# Editing an antibody against a DUF4258 protein

A threonine on one strand of this DUF4258 domain-containing protein offers its backbone as a hydrogen-bond partner. Around it, a leucine-bearing helix and a long N-terminal stretch complete the site covered by our antibody Fv. All structures and binding outcomes here are computed predictions, and none comes from an assay.

Target: MTNIVSLNTRMGLPRTLTADELVVLVRELMEQGGRMVAREHAYVRMEERDISMRQVRHVLLRGEVTRGPEWSEYQNWAFTMQADSAGQLISVGGAIDVDLMGQTVIVITVY

Starting antibody: VH: QVQLVQSGPEVKKPGTSMKISCKASGFTFSLYVIQWVRQARGQRLEWIGWIRPKDGGTNYAQKFQERVTITRDMSTSTAYMELSSLRSEDTAVYYCAAALIGLNGLTYWGQGTLVTVSS VL: DIQMTQSPSSLSASVGDRVTITCRASQSISSYLNWYQQKPGRAPKLLIYAASSLQSGVPSRFSGSGSGTDFTLTISSLQPEDFATYYCQQYYSGTATFGQGTKLEIK

Predicted structure:
Amino acid sequence: MTNIVSLNTRMGLPRTLTADELVVLVRELMEQGGRMVAREHAYVRMEERDISMRQVRHVLLRGEVTRGPEWSEYQNWAFTMQADSAGQLISVGGAIDVDLMGQTVIVITVY
Amino acid sequence: QVQLVQSGPEVKKPGTSMKISCKASGFTFSLYVIQWVRQARGQRLEWIGWIRPKDGGTNYAQKFQERVTITRDMSTSTAYMELSSLRSEDTAVYYCAAALIGLNGLTYWGQGTLVTVSS
Amino acid sequence: DIQMTQSPSSLSASVGDRVTITCRASQSISSYLNWYQQKPGRAPKLLIYAASSLQSGVPSRFSGSGSGTDFTLTISSLQPEDFATYYCQQYYSGTATFGQGTKLEIK
Repeated sequence: MTNIVSLNTRMGLPRTLTADELVVLVRELMEQGGRMVAREHAYVRMEERDISMRQVRHVLLRGEVTRGPEWSEYQNWAFTMQADSAGQLISVGGAIDVDLMGQTVIVITVY
Repeated sequence: QVQLVQSGPEVKKPGTSMKISCKASGFTFSLYVIQWVRQARGQRLEWIGWIRPKDGGTNYAQKFQERVTITRDMSTSTAYMELSSLRSEDTAVYYCAAALIGLNGLTYWGQGTLVTVSS
Repeated sequence: DIQMTQSPSSLSASVGDRVTITCRASQSISSYLNWYQQKPGRAPKLLIYAASSLQSGVPSRFSGSGSGTDFTLTISSLQPEDFATYYCQQYYSGTATFGQGTKLEIK
């Protein structure tokens, strides 16, 4: 039995992560073809608040971290980012996770 | 502008060691994984191992486990690969390559370093 | 130990041709497969990751398909700059294995 650490699982994510590093990671993921995944409840919240996926992308690309990043019980890096978009202050909760294809994804929850 | 710049070519005698540097610029070193791959003339690409610069964690191919050491210097954003007990079949071009942690394709590649092992 | 076998080892084609290169894994690797292009004297260039996802900046004439053990790289209309050697690479177990390469030459 080997002690091989796979880069295509959650154990391949960084072991520590600062807020500045999270901002860079999110932006580079979005620029390099990383996926964003919104959970069912995030879509419901977006509709209730009349927030588009374009506005979510704006927050992730231009916003600031207001919570975290912190390693969650789900073995991902949880965070909240916030930005002003068209006069509305939008907070986006999310996580850096790994999908079934072994790719890092940004999981979205809108506040 | 992302760059991975490797140290220059080396000529080595069997039984000695070699150490190649790979200096990164244009990206946040701590957020990438650096991998080492070699290619002998006319042969396939051969994976050697990787390092996560942020914590120094490594993983090596079993073939190289006893002879390879991959390290990094965070202050200079440089990764190193050392191969000991060199043999003539270690003659190859050695590449460093990088991917953003969590993306599995090697997006950025160094220029390659030719290491020739001969008597 | 996961072996990657590419077919064909070499082929000749003309500009404008549709080209298909295959890669077979000795065991299922799900979709944990990348494709690279390499020109003589140069480092490889990533084309396709996760079996079918096109890398940023890679022309849309390149596509990948497959899962499990059988994978295909397709170039829909060959261009002069596409003559190169192509490699598949698995990353299923936290290690990597490359195929032996497929050399694509001008007819």

Antibody residues carry VH or VL and are numbered sequentially along each chain; all others belong to the target. Each variant is compared with the working design and replaces it only if computed binding goes up.

1. What does VH L103Y + VL Y92K do, when the leucine rests on L29 and the old tyrosine only grazes N8? Computed binding goes up, and both edits are kept. The antibody repositions, VH Y103 bonds backbone to backbone with target G102, and VL K92 finds no lasting partner. Neither edit can be credited alone.

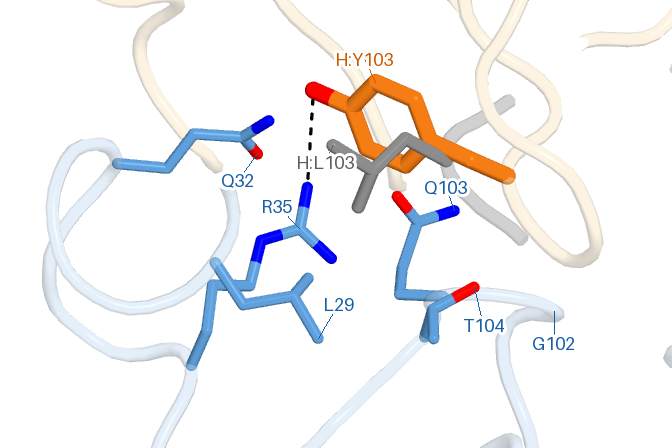
VH L103Y, with the old side chain gray, the new one orange, and target residues including L29 and G102 blue. The close-ups each come from a single predicted structure, whose polar contacts are dashed; the text goes by what most predictions agree on, which may be fewer bonds.

2. How does VH R52F + VH G102Y fare, replacing residues that bond to the backbones of R10 and M11, respectively? Computed binding holds about level, so the working design stays. In a shifted pose, the phenylalanine meets G12 and P14, while the tyrosine nestles among L7, L13, L25 and I96. Losses elsewhere, including the VH I101 bond to T104, may offset this nonpolar contact.

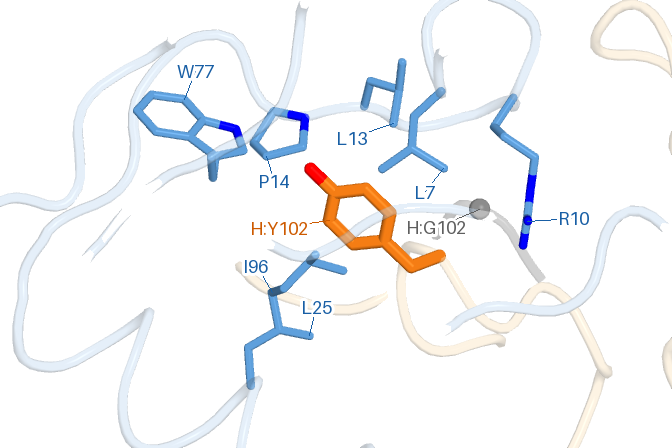
VH G102Y with target L7, L13, L25 and I96.

3. What about VH D55E + VH N104S + VL G94T, where only the asparagine even brushes the target, at G102 and Q103? Computed binding goes up, and all three carry forward. As the antibody resettles, VH E55 lies against R15 and bonds to its backbone, VH S104 bonds to Q103, and VL T94 meets I4 and S6. Engaging these nearly idle positions plausibly helps, though their shares are unknown.

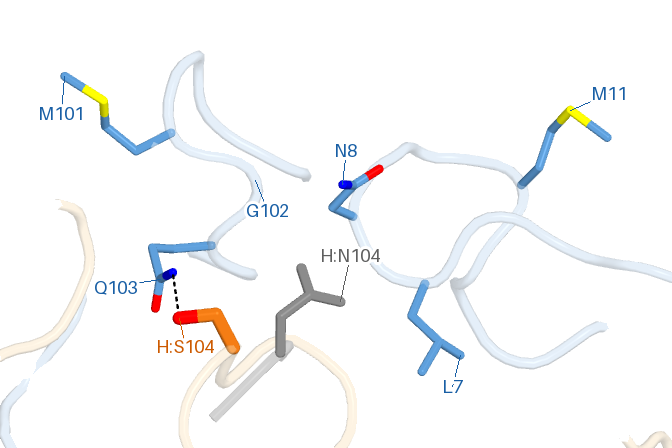
VH N104S with target N8, G102 and Q103.

4. What happens when VH Y103L restores leucine in place of a tyrosine now leaning on L29 and Q32? Computed binding goes up, making this the working design. The leucine contacts R35 and T104, while the backbones of VH G102 and VH S104 gain bonds to N8 and Q103. The smaller side chain may let the loop settle better in its current surroundings.

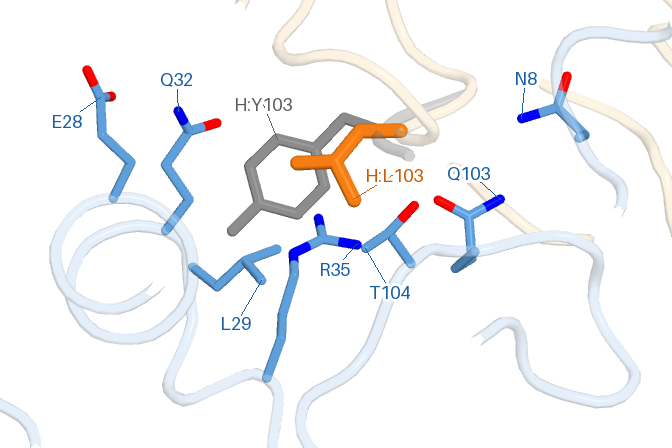
VH Y103L with target L29, Q32, R35 and T104.

5. What comes of VL Y91H, given that the tyrosine lies against N8 and bonds to Q103 and the M101 backbone? Computed binding goes down sharply. Histidine bonds to N8 but gives up the other partners, probably because it cannot reach as far as the tyrosine hydroxyl.

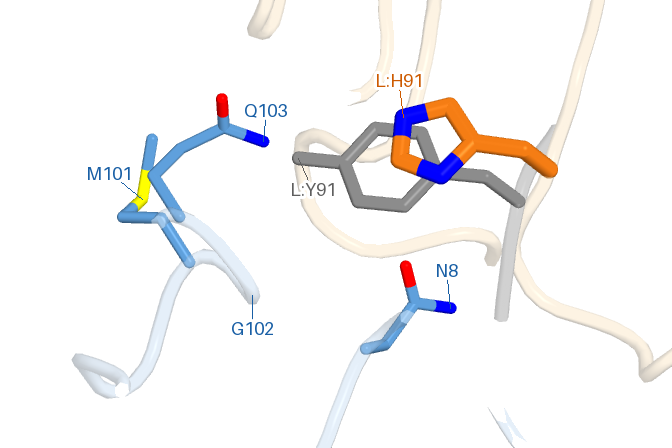
VL Y91H with target N8, M101 and Q103.

6. Where does VH S104N + VL K92Y lead, reverting a serine bonded to Q103 and a lysine with no regular partner? Computed binding goes far down. The asparagine bonds to the target G102 backbone instead, and the tyrosine skims S6 and N8. Losing the hold on Q103 is a likely cause, but the lysine could matter in ways its contacts don't reveal.

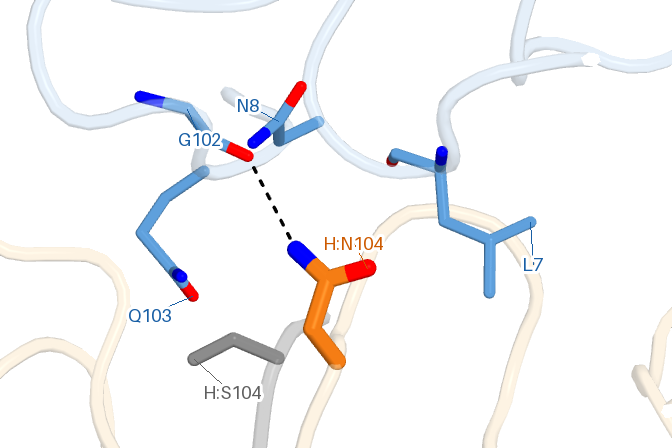
VH S104N with target G102 and Q103.

7. What follows from VH G102F + VL Y91L + VL T94G, when the glycine bonds to N8 and T104, the tyrosine holds N8, M101 and Q103, and the threonine touches I4 and S6? Computed binding goes down steeply. The antibody moves, phenylalanine lands on M11, and both VL positions largely disengage. Trading several hydrogen bonds for little new packing probably explains the drop.

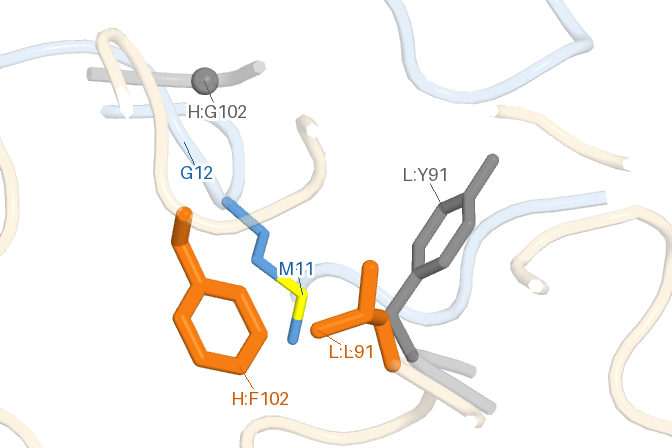
VH G102F and VL Y91L with target M11 and G12, the old binder overlaid on the new pose.

8. How does VH R52I compare, replacing an arginine that lies along L7 and bonds to the G12 and L13 backbones? Computed binding goes down. Isoleucine makes no persistent contact, presumably because it lacks both the arginine's length and its ability to donate hydrogen bonds to backbone carbonyls.

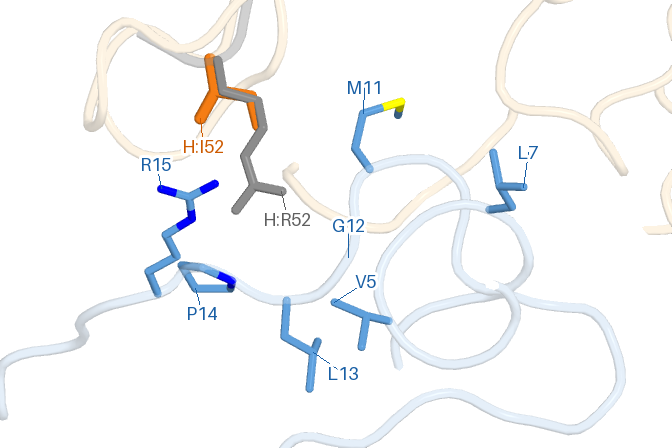
VH R52I with target L7, G12 and L13.

9. What does VH G102Y + VL S31G + VL Y32H bring, with the glycine bonded to N8 and T104, the serine against M101, and the tyrosine bonded to the target backbone at L100 and G102? Computed binding goes down a long way. In an altered pose, VH Y102 reaches L13, L25 and I96, but VL G31 scarcely meets M101 and VL H32 merely rests on target G102. The added packing apparently cannot offset a looser VL grip.

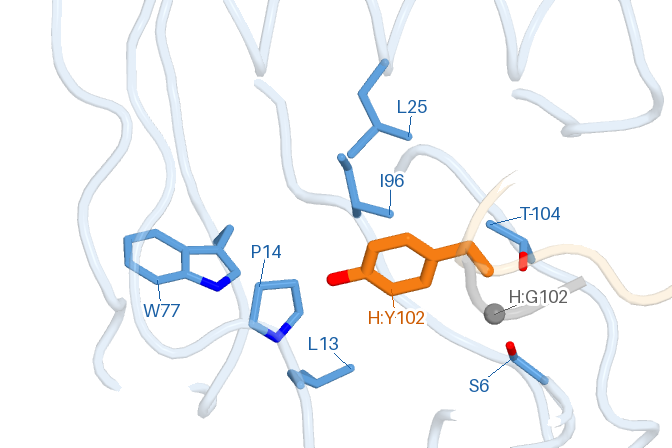
VH G102Y with target L13, L25, I96 and T104.

10. And VL Y32M alone, replacing the ring that covers target M101 and G102 and bonds to the backbone there? Computed binding goes down. Methionine still touches M101, but the hydrogen bonds disappear, suggesting that this exposed backbone needs a polar partner as well as nonpolar cover.

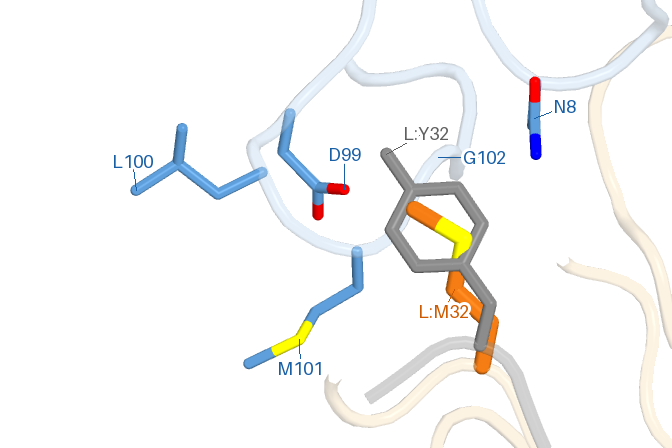
VL Y32M with target L100, M101 and G102.

11. How does VH E55Q + VL Y49W + VL T94W turn out, where the glutamate holds R15, the tyrosine R35 and Q103, and the threonine I4 and S6? Computed binding goes down heavily. Glutamine touches R15 without the backbone bond, VL W49 moves to G33, and VL W94 only brushes L7. The tryptophans may be too bulky to sit where their predecessors do.

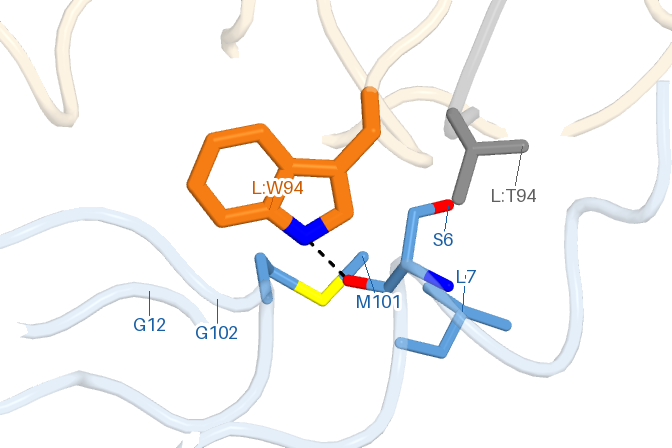
VL T94W with target S6, L7 and G12, the old binder overlaid on the new pose.

12. What is the effect of VH L100N, at a leucine seated against L25, E28 and L29 on the helix? Computed binding goes down sharply. The antibody can no longer be placed reliably, so there are no new contacts to read. Asparagine is close to leucine in size, which points to its polarity as a poor match for this largely nonpolar patch.

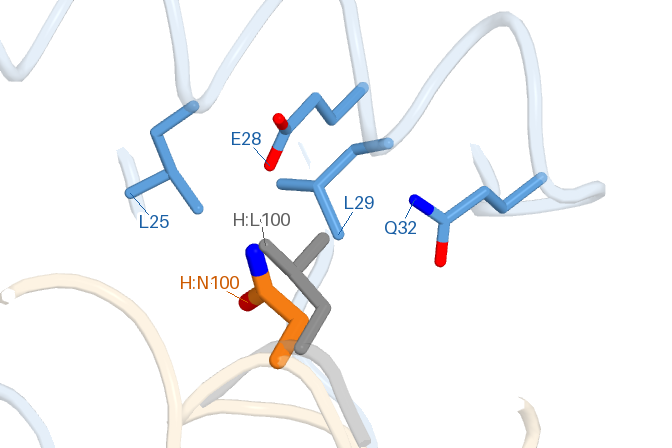
VH L100N with target L25, E28 and L29.

13. What about VH T28I + VH W50Y + VH G102N, when the threonine grazes V24 and E28, the tryptophan covers V5 and L7, and the glycine bonds to N8 and T104? Computed binding goes far down. Isoleucine settles on V24, tyrosine keeps only L7, and asparagine turns to G12 and the T9 backbone. The lost glycine bonds and smaller ring may both contribute.

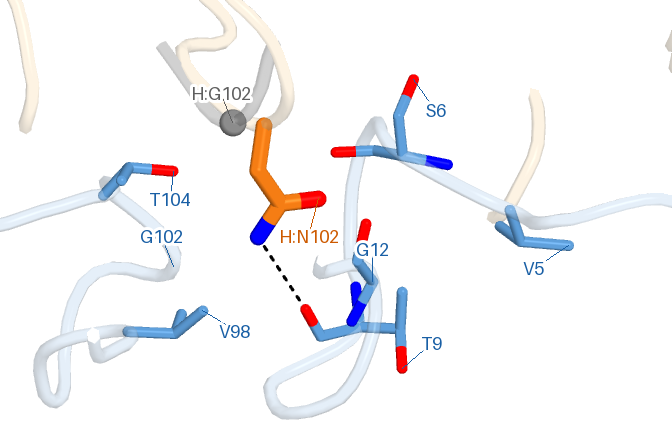
VH G102N with target T9, G12 and T104.

14. Where does VH R52P + VH N59S + VH L100F lead, given the arginine's hold on L7, G12 and L13, the asparagine's on I4 and the leucine's on the helix? Computed binding goes down greatly, and no dependable arrangement emerges. Proline cannot supply the arginine's hydrogen bonds and phenylalanine may crowd the helix, but no contacts are available to confirm either explanation.

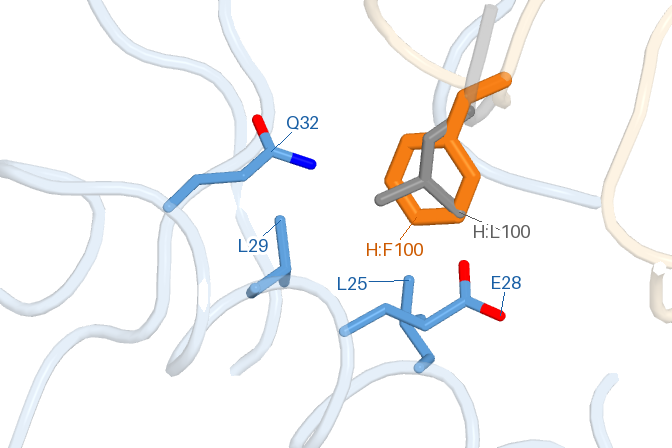
VH L100F with target L25, E28 and L29.

15. What happens with VH L31F + VL Y32F + VL T94G, where the leucine touches V24 and L25, the tyrosine bonds to target L100 and G102, and the threonine meets I4 and S6? Computed binding goes down steeply. VH F31 adds L17 and E21, but VL F32 keeps its packing without the hydrogen bonds, and VL G94 releases I4 and S6. The VL losses plausibly outweigh the broader VH contact.

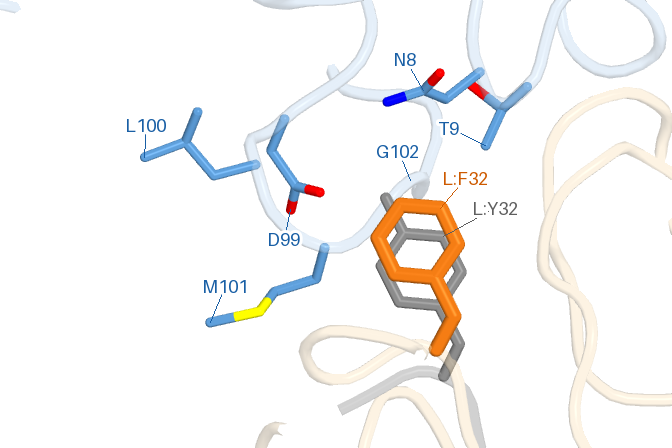
VL Y32F with target L100, M101 and G102.

16. How does VH L100S + VH I101F + VH S104A fare, changing side chains that face the helix, P14 and Q103, respectively? Computed binding goes down by a wide margin. Phenylalanine spreads over L13, P14 and L25, yet serine only skims Q32 and alanine loses the Q103 bonds. A larger contact in the middle seems unable to make up for weakened anchors on either side.

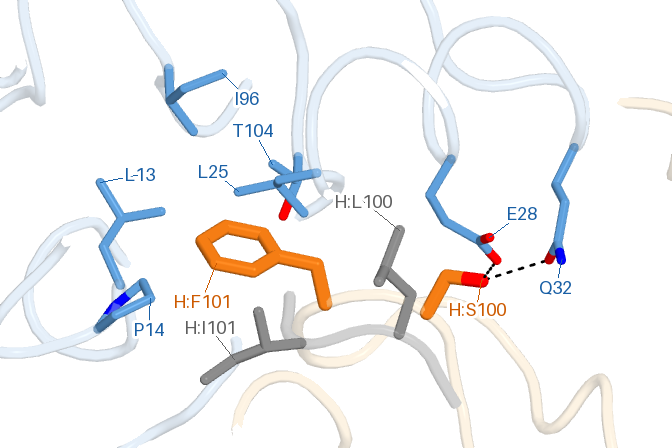
VH I101F and VH L100S with target L13, P14, L25 and Q32.

17. What does VH V33R + VH L100H do, replacing a valine on L7 and the leucine on L25, E28 and L29? Computed binding goes far down, leaving the antibody's placement uncertain. Both edits put polar groups where nonpolar side chains meet target leucines, a likely mismatch, though either could be responsible.

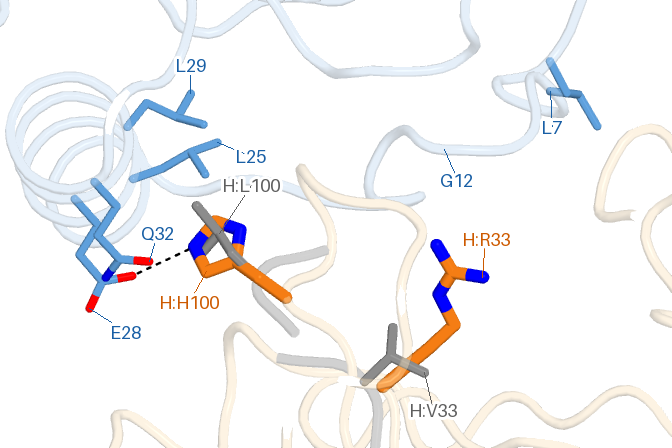
VH L100H and VH V33R with target L7, L25 and L29.

18. What comes of VL Y91D, putting an acid in place of the tyrosine that engages N8, M101 and Q103? Computed binding goes down. Aspartate forms a salt bridge with R10 while the old contacts vanish. That pairing may explain why the drop is smaller than with histidine, though neither short side chain matches tyrosine.

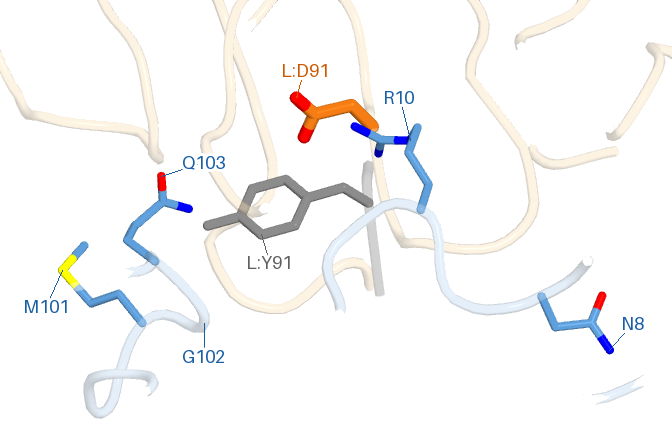
VL Y91D with target N8, R10, M101 and Q103.

The best design overall is variant 4, whose computed binding is far above the starting antibody's. It carries VH D55E + VH N104S + VL Y92K + VL G94T, with VH L103 back as it began.

Final antibody: VH: QVQLVQSGPEVKKPGTSMKISCKASGFTFSLYVIQWVRQARGQRLEWIGWIRPKEGGTNYAQKFQERVTITRDMSTSTAYMELSSLRSEDTAVYYCAAALIGLSGLTYWGQGTLVTVSS VL: DIQMTQSPSSLSASVGDRVTITCRASQSISSYLNWYQQKPGRAPKLLIYAASSLQSGVPSRFSGSGSGTDFTLTISSLQPEDFATYYCQQYKSTTATFGQGTKLEIK

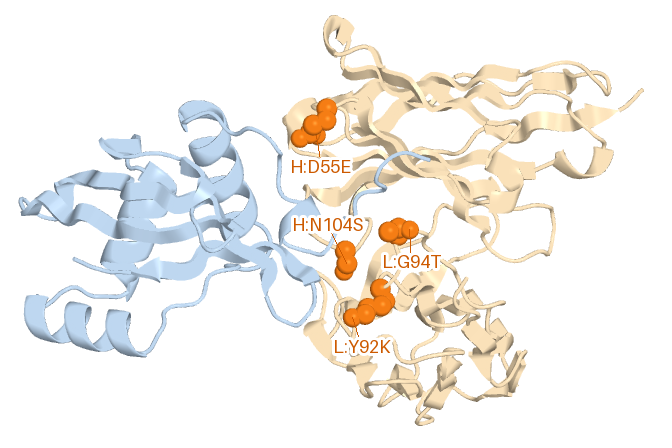
The whole final complex, with the target pale blue, the binder pale orange and side chains that differ from the start as orange spheres.

The predictions favor a binder that pairs nonpolar contact on the helix with hydrogen bonds to the target's exposed backbone. Single edits give the clearest guidance: leucine at VH 100 against L25 and L29, leucine over tyrosine at VH 103, and a long hydrogen-bond donor, arginine, at VH 52 for G12 and L13. Tyrosines at VL 32 and VL 91 supply both a ring and a hydroxyl for the target stretch from L100 to Q103.

Combined edits suggest, less firmly, glycine at VH 102 beside T104, serine at VH 104 for Q103, glutamate at VH 55 for R15, and threonine at VL 94 for I4 and S6, with VH V33 and VH W50 covering L7. The predictions argue against making VH 100 polar, replacing those VL tyrosines, or gaining bulky new contacts at the cost of existing hydrogen bonds.